An antibody Fv against the phosphatase domain of Arabidopsis MKP1

A lone tryptophan stands out in this site on the Arabidopsis thaliana protein-tyrosine-phosphatase MKP1, next to a helical face crowded with acidic side chains.

Target sequence: ECSKVADHIYVGGDAVAKDKSILKNNGITHILNCVGFICPEYFKSDFCYRSLWLQDSPSEDITSILYDVFDYFEDVREQSGRIFVHCCQGVSRSTSLVIAYLMWREGQSFDDAFQYVKSARGIADPNMGFACQLLQCQKRVHA

Starting Fv: VH: QVQLVQSGAEVKKPGSSVKVSCKASGGTSTSEAIHWVRQAPGQGLEWIGRIRPFNGKTNYNQKFKGRATITADKSTSTAYMELSSLRSEDTAVYYCARRYIKEDDLTDYWGQGTLVTVSS VL: QIQLTQSPSSLSASVGDRVTITCSASSSSRSLYWYQQKPGKAPKAWIYYISNLQSGVPSRFSGSGSGTDYTLTISSLQPEDFATYYCQQGYSYLATFGGGTKVEIK

In silico complex, binder last:
Amino acid sequence: ECSKVADHIYVGGDAVAKDKSILKNNGITHILNCVGFICPEYFKSDFCYRSLWLQDSPSEDITSILYDVFDYFEDVREQSGRIFVHCCQGVSRSTSLVIAYLMWREGQSFDDAFQYVKSARGIADPNMGFACQLLQCQKRVHA
Amino acid sequence: QVQLVQSGAEVKKPGSSVKVSCKASGGTSTSEAIHWVRQAPGQGLEWIGRIRPFNGKTNYNQKFKGRATITADKSTSTAYMELSSLRSEDTAVYYCARRYIKEDDLTDYWGQGTLVTVSS
Amino acid sequence: QIQLTQSPSSLSASVGDRVTITCSASSSSRSLYWYQQKPGKAPKAWIYYISNLQSGVPSRFSGSGSGTDYTLTISSLQPEDFATYYCQQGYSYLATFGGGTKVEIK
């Protein structure tokens, strides 16, 4: 499934990432591929890609890349684009980045941003390490 | 209400540098990019570049790369644009601008402008 | 790089006239804006996302786009509409302005 989880942000898994018609029907212009070591950039001529290499592991550090990810989301928003953020199943890695963005952009607590994303995409479930990291960085991104 | 207040007019000699400031007040968000645009007398608008204060990242019009430097001080809500190796054709009014976008709603704020005159 | 060609560069018209200004872009985008600028003043956002009027802009103004061609139309020109109008495309990386159209009242 391709879920609209925020103003210009869509989330899904590899099945959606492989489906050009779903991406086009949702008006996708940009793709953030969280799993570049597993999933290729399927439609380079149709979409603008950026790839990250995130493992779905509690020990993976997502905090260090957050402001670079926010910068990319802002580039897309300012261009009136729509960004599709994916990992393998659209459960942990991709949803964690979107939750972080909502915390920063909207001033939401981790809990509120998580509920917002989960209401749009019921399978959203950051791993414990990601959740812990986002809770710990809440003060910094709210600054 | 959001206001962008710029530093005062300057007269400079060729070869020197100028640094124009832009202080934001009245807004709650510091995440929106700050853009710099100039307008030479009797001419159109020309984009110089922009900065995102939250991470300090900049983008420049290729014409100004190497001469323009845009910085921001988040603690004072102030952005700066410095232009070096000034020439007479750099005489212009320099504006800062900020665009707030939410959903499909958009609001644009511009500073009052800063006249920079380059003459020998 | 986005290229914007704005025409005409200037025009003179009478109060009550219908005025049309065009902007031709090298690529199509919703990120197309119009600005109004009066002498000695900073530009004001006038139309955003091709056709949306900024708050306070009179309803005699409209914007439209077809392919890469965009227009700003004033249905019945008023004396206070004397200004230069700029189209603008892009924002983050390659913000580009058209050359401007100066509207003079006869």
């Amino acid at each position: 499934e391709c879920s609209k989880v925020a103003d210009h942000i869509y989330v899904g898994g590899d099945a959606v990432a492989k489906d050009k018609s779903i991406l086009k029907n949702n008006g996708i212009t940009h793709i953030l591929n969280c799993v570049g070591f597993i999933c290729p950039e399927y439609f380079k001529s149709d979409f603008c890609y950026r790839s990250l290499w995130l493992q779905d592991s509690p020990s993976e550090d997502i905090t260090s890349i957050l402001y670079d990810v926010f910068d990319y989301f802002e580039d897309v928003r300012e261009q009136s684009g729509r960004i599709f953020v994916h990992c393998c199943q659209g459960v942990s890695r991709s949803t964690s980045l979107v939750i972080a963005y909502l915390m920063w952009r909207e001033g939401q607590s981790f809990d509120d941003a998580f509920q917002y994303v989960k209401s749009a995409r019921g399978i959203a479930d950051p791993n414990m390490g990601f959740a812990c990291q986002l809770l710990q960085c809440q003060k910094r991104v709210h600054a | 209400q959001v206001q962008l207040v710029q530093s005062g007019a300057e007269v400079k000699k060729p070869g020197s540098s100028v640094k124009v400031s832009c202080k934001a007040s009245g807004g709650t968000s510091t995440s929106e990019a700050i853009h710099w645009v100039r307008q030479a007398p009797g001419q159109g608008l020309e984009w110089i570049g922009r900065i995102r204060p939250f991470n300090g990242k900049t983008n420049y019009n290729q014409k100004f790369k190497g001469r323009a430097t845009i910085t921001a001080d988040k603690s004072t809500s102030t952005a700066y644009m410095e232009l070096s190796s000034l020439r007479s054709e750099d005489t212009a009014v320099y504006y800062c601008a900020r665009r707030y976008i939410k959903e499909d709603d958009l609001t644009d704020y511009w500073g009052q402008g800063t006249l920079v005159t380059v003459s020998s | 790089q986005i290229q914007l060609t704005q025409s005409p560069s200037s025009l003179s018209a009478s109060v009550g006239d219908r005025v049309t200004i065009t902007c031709s872009a090298s690529s199509s985008s919703r990120s197309l804006y119009w600005y109004q600028q009066k002498p000695g003043k900073a530009p004001k956002a006038w139309i955003y996302y091709i056709s949306n009027l900024q708050s306070g802009v009179p309803s005699r103004f409209s914007g439209s786009g077809s392919g890469t061609d965009y227009t700003l139309t004033i249905s019945s020109l008023q004396p206070e509409d004397f200004a230069t109008y700029y189209c603008q495309q892009g924002y983050s990386y390659l913000a580009t302005f058209g050359g401007g159209t100066k509207v003079e009242i006869k």

Binder residues carry H: or L: for the heavy or light chain, target residues have no prefix, and numbering is sequential along each chain. Every structure and effect described here comes from a computed model of the interface, not from measurement.

At the start, H:Phe54 rests against that tryptophan, Trp104, and against Tyr67, Phe70 and Asp71. H:Arg52 forms salt bridges to Asp71, Asp75 and Glu78, while H:Ile101 lies over Arg77 and Glu78. The light chain reaches from Asp75 to Ser80. This Fv is the first incumbent, the design each challenger is compared with.

1. The first design combines H:R52K, H:N55H and L:S92E, and predicted affinity decreases sharply. The original residues all engage the acidic helix, with H:Asn55 hydrogen bonding to Asp71 and L:Ser92 to Glu78. The mutant cannot be placed reliably. Losing arginine's broad guanidinium group or bringing a carboxylate near Glu78 could each be costly.

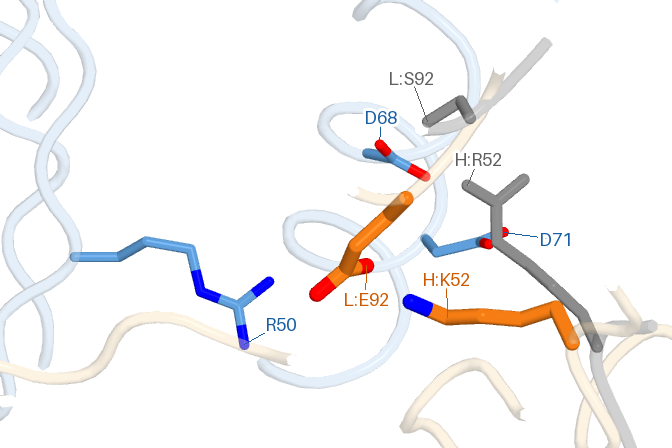
H:R52K and L:S92E with target Arg50, Asp68 and Asp71, the old binder overlaid on the new pose (old side chains gray, new orange, target blue). The close-ups each come from a single predicted structure, whose polar contacts are dashed; some don't hold up in repeat predictions, and the text doesn't count them.

2. With H:E32Y alone, the modelled interaction gets much weaker. In CDR-H1, H:Glu32 pairs with Arg77 and Arg105, although it also lies near the like charges of Glu74 and Glu78. Tyrosine yields no dependable binding geometry, suggesting that the starting Fv relies on those salt bridges.

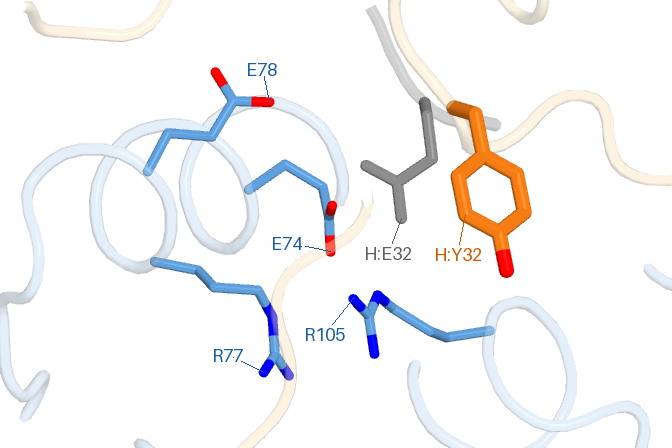
H:E32Y with Glu74, Arg77, Glu78 and Arg105.

3. Combining H:E32Y with H:S31A and H:N55S also brings a large decrease in predicted affinity. The glutamate's charge is gone again, and alanine lacks the hydroxyl available to H:Ser31 for hydrogen bonding to Arg105. The pose is too uncertain to show what replaces them.

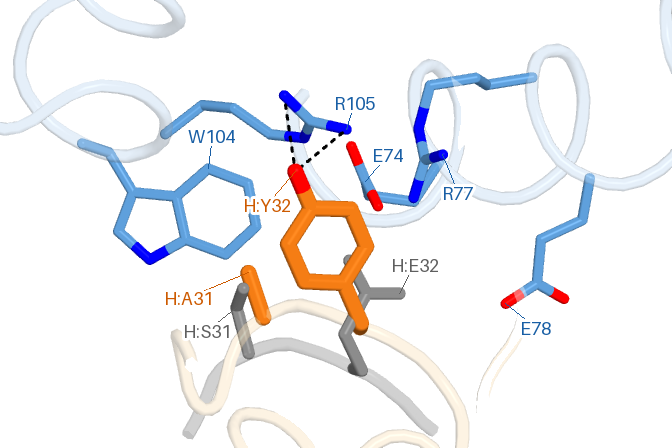
H:E32Y and H:S31A with Arg77, Trp104 and Arg105.

4. L:G90F makes the modelled interaction slightly stronger. This CDR-L3 glycine has no persistent target contact, whereas phenylalanine lies against Glu78 and Gln79, probably filling unused space. H:Arg50 gains a salt bridge to Glu78 as L:Ser92 loses its hydrogen bond there. This design becomes the incumbent.

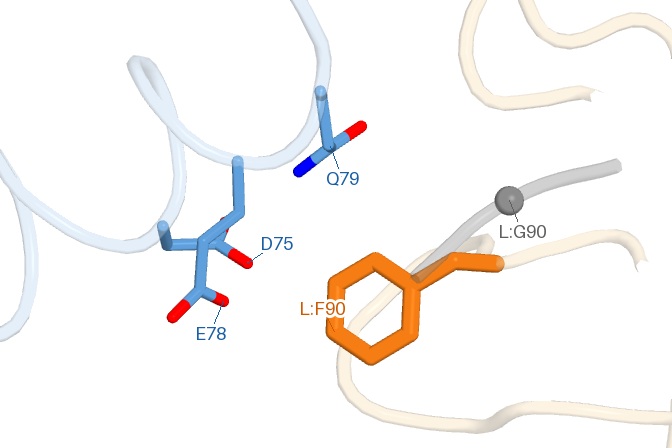
L:G90F with Asp75, Glu78 and Gln79.

5. Adding H:S31V, H:E32Y and H:Y100E decreases predicted affinity slightly. Valine packs against Trp104 and Arg105 without serine's hydrogen bond, H:Tyr32 only grazes Arg105, and H:Ile101 loses its backbone hydrogen bond to Arg77. Neither residue at H:100 holds a target contact. The new packing may not quite repay the lost polar interactions.

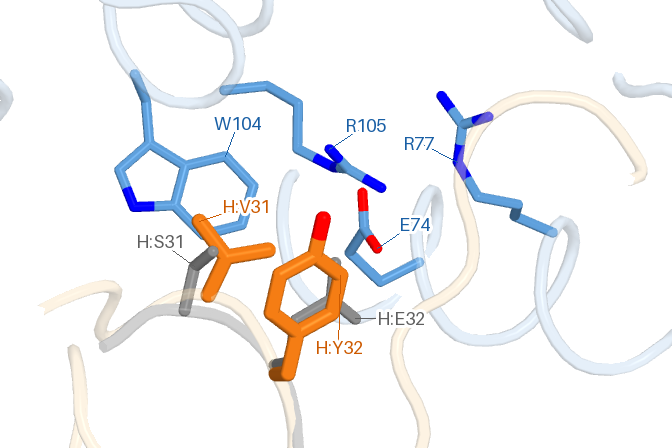
H:S31V and H:E32Y with Glu74, Arg77, Trp104 and Arg105.

6. H:S31V by itself leaves predicted affinity essentially unchanged. Valine keeps the Trp104 contact and exchanges the Arg105 hydrogen bond for packing against Arg105 and Glu74. The trade appears even, and the incumbent stays.

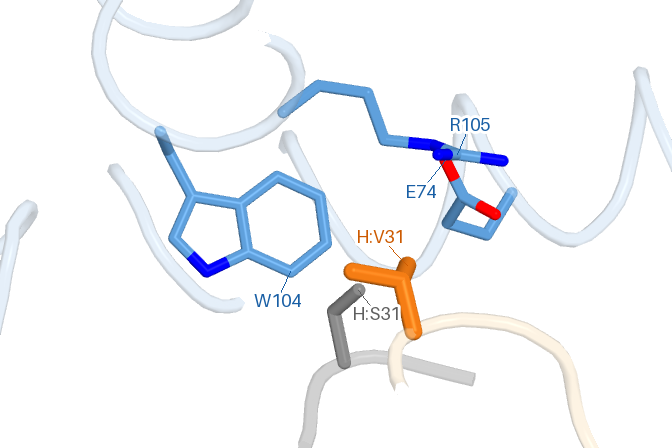
H:S31V with Glu74, Trp104 and Arg105.

7. After L:R30N, in CDR-L1, the modelled interaction is slightly weaker. Arginine rests on Ser80 and hydrogen bonds to it, while the shorter asparagine scarcely reaches it. A new hydrogen bond from L:Ser31 to the Ser80 backbone may soften the loss.

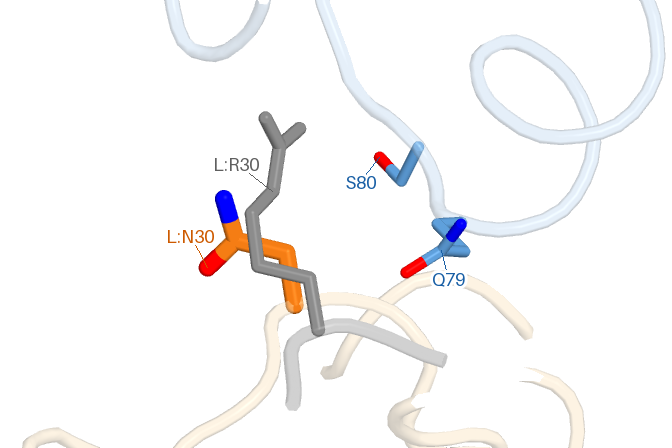
L:R30N with Gln79 and Ser80.

8. H:S31V and H:E32Y return with H:D105S, and predicted affinity decreases. Valine again meets Trp104 and Arg105, but tyrosine merely brushes the arginines that glutamate paired with. Position H:105 has no lasting target contact either way, though its CDR-H3 neighbours shift: H:Glu103 stops packing against Asp7, and H:Asp104 engages Lys4 and Asp7.

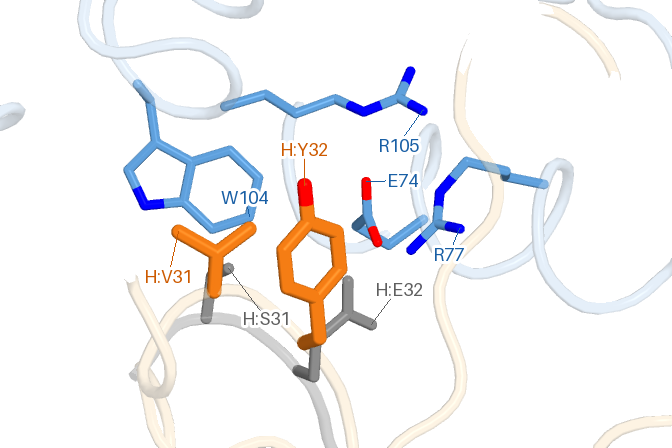
H:S31V and H:E32Y beside Glu74, Arg77, Trp104 and Arg105.

9. When H:S31V and H:E32Y are joined by L:R30N, the modelled interaction gets stronger. H:Val31 sits against Trp104 and Arg105, H:Tyr32 makes no consistent contact, and L:Asn30 only skims Ser80. These contacts do not explain the gain. Removing H:Glu32 may relieve repulsion from the acidic helix, but designs 5 and 8 remove it too, so the combination seems to matter. All three mutations enter the incumbent.

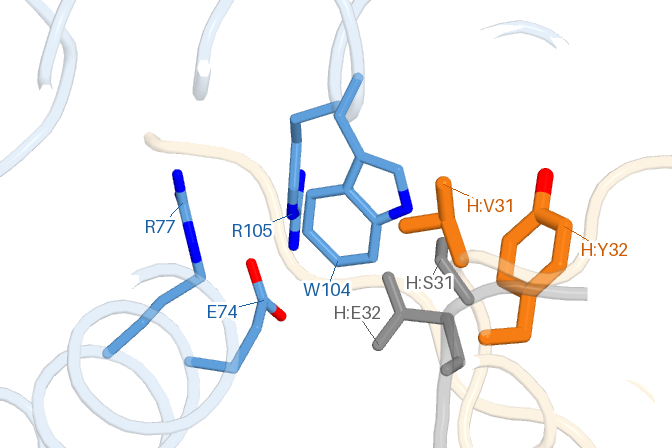
H:S31V and H:E32Y shown with Glu74, Arg77, Trp104 and Arg105.

10. H:N55S, H:Y100E and L:L32M together weaken the modelled interaction. In the present incumbent, H:Tyr100 leans on Arg105 and hydrogen bonds to it and to Glu106. Glutamate keeps none of this, a plausible source of the loss. H:Ser55 preserves the hydrogen bond to Asp71, and L:32 has no stable target contact before or after.

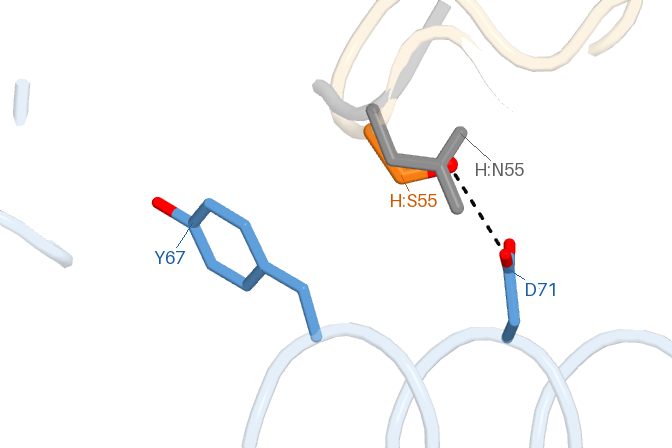
H:N55S with Tyr67 and Asp71.

11. With H:Y100E, H:D105S and L:L32M, predicted affinity decreases steeply. No trustworthy pose emerges. Of the replaced residues, only H:Tyr100 steadily contacts the target, though the other two could help shape their loops.

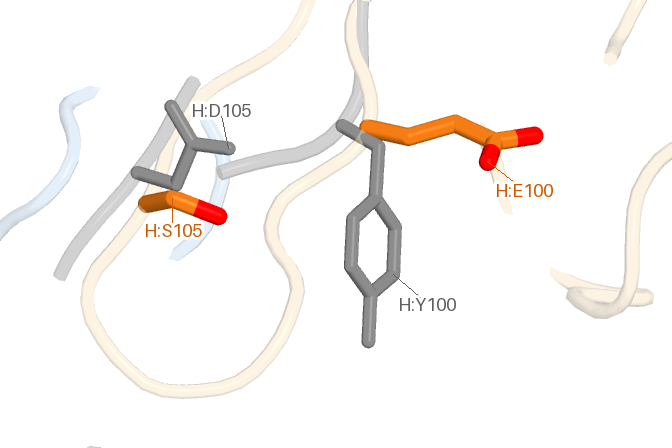
H:Y100E and H:D105S, the old binder overlaid on the new pose, with no target residue near enough to draw.

12. The next design carries H:N55S, H:R99L and L:N52R, and predicted affinity increases greatly. H:Ser55 lies against Tyr67 instead of hydrogen bonding to Asp71. Neither H:99 nor L:52 steadily touches the target before or after. Elsewhere, L:Tyr33 gains a hydrogen bond to the Glu78 backbone, and L:Tyr93 bonds to target Arg50 and packs against Asp71, while H:Arg52 gives up its Asp75 salt bridge. The Fv may be settling differently on the helix, but no single mutation can take the credit. All three are carried forward.

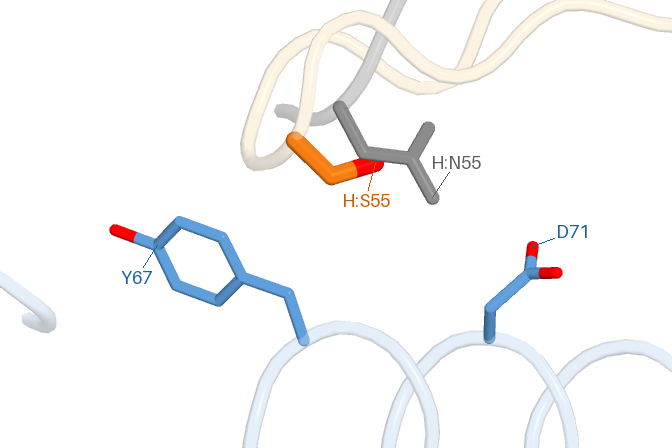
H:N55S beside Tyr67 and Asp71.

13. H:F54W makes little difference to the modelled interaction. The indole retains Tyr67 and Trp104, exchanges Phe70 for Glu74, and hydrogen bonds to Asp71. H:Arg52 loses its salt bridge to Asp71, perhaps cancelling any benefit. The incumbent keeps phenylalanine.

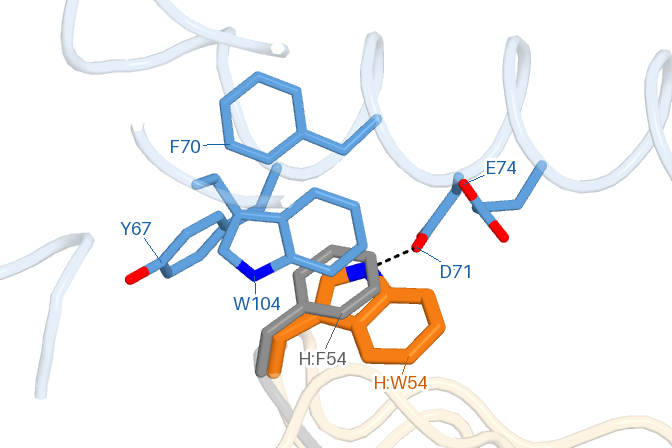
H:F54W with Tyr67, Phe70, Asp71, Glu74 and Trp104.

14. Introducing H:Y100E, L:F90L and L:S92N makes the modelled interaction far weaker. Leucine still covers Glu78 and also reaches Gln79, and L:Asn92 makes a backbone hydrogen bond to Gln79 where serine had only glancing contact. The lost packing of H:Tyr100 on Arg105 and the lost hydrogen bond from H:Ile101 to Arg77 point tentatively to CDR-H3.

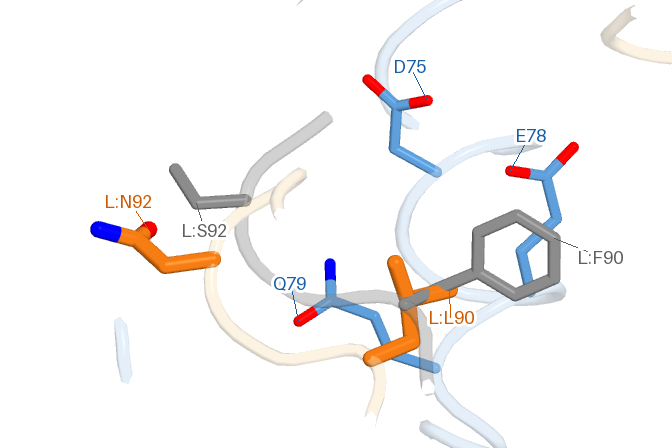
L:F90L and L:S92N with Asp75, Glu78 and Gln79.

15. H:S55Y alone produces a large decrease in predicted affinity. Serine fits against Tyr67, whereas the tyrosine variant has no reliable placement. A bulky ring probably cannot be accommodated where CDR-H2 meets the target.

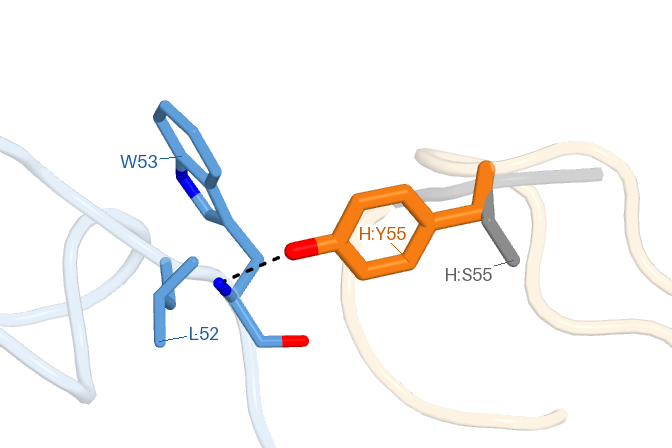
H:S55Y with target Leu52 and Trp53, the old binder overlaid on the new pose.

16. With H:T30Q, L:N30S and L:F90Y, the modelled interaction gets much weaker. H:Thr30 hydrogen bonds to Trp104, but the longer glutamine bonds to the Ala143 backbone instead. L:Ser30 remains marginal at Ser80, and L:Tyr90 still covers Glu78. H:Val31, H:Ser55 and H:Ile101 each lose some packing, suggesting a poorer heavy-chain fit, though the responsible mutation is not isolated.

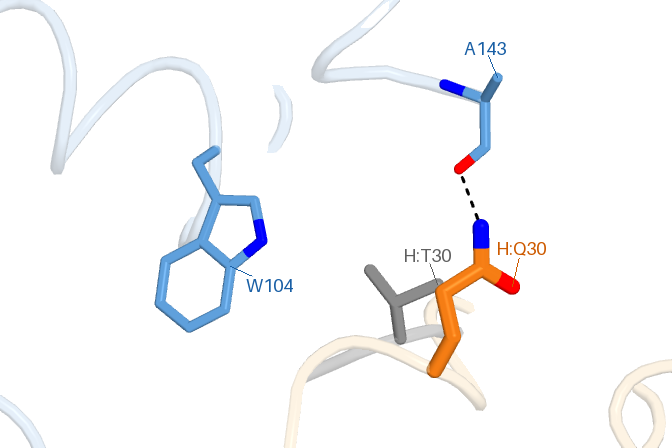
H:T30Q with Trp104 and Ala143.

Design 12 is the best overall, with a confidently modelled interface and far higher predicted affinity than the start. It carries H:S31V, H:E32Y, H:N55S, H:R99L, L:R30N, L:N52R and L:G90F.

Final Fv: VH: QVQLVQSGAEVKKPGSSVKVSCKASGGTSTVYAIHWVRQAPGQGLEWIGRIRPFSGKTNYNQKFKGRATITADKSTSTAYMELSSLRSEDTAVYYCARLYIKEDDLTDYWGQGTLVTVSS VL: QIQLTQSPSSLSASVGDRVTITCSASSSSNSLYWYQQKPGKAPKAWIYYISRLQSGVPSRFSGSGSGTDYTLTISSLQPEDFATYYCQQFYSYLATFGGGTKVEIK

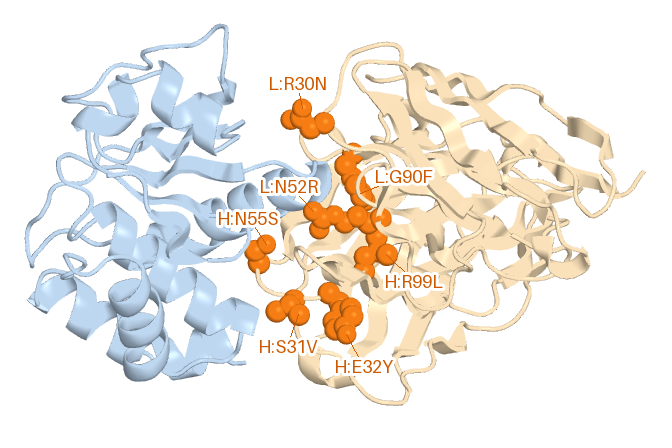
The final complex, target pale blue and binder pale orange, with side chains that differ from the start as orange spheres.

The predictions favor a binder that meets the acidic helix with positive charge and surrounds it with aromatic packing. H:Arg50, H:Arg52 and H:Lys57 supply the salt bridges to Asp71 and Glu78. An aromatic at H:54, phenylalanine or tryptophan, spans Tyr67 and Trp104, with a small neighbour at H:55. H:Thr30 hydrogen bonds to Trp104, and either serine or valine suits H:31. H:Tyr100 and H:Ile101 cover Arg105, Arg77 and Glu78. On the light chain, phenylalanine at L:90 adds modestly useful packing on Glu78, while L:Tyr33, L:Tyr49 and L:Tyr93 provide hydrogen bonds.

The predictions argue against a bulky ring at H:55 and, less directly, against glutamate at H:100, which appears only in combinations, all with lower predicted affinity. Changes to H:Arg52 and H:Thr30 deserve similar caution. Removing the charge at H:32 is costly in the starting Fv yet compatible with the best design, so it needs to be judged together with the mutations around it.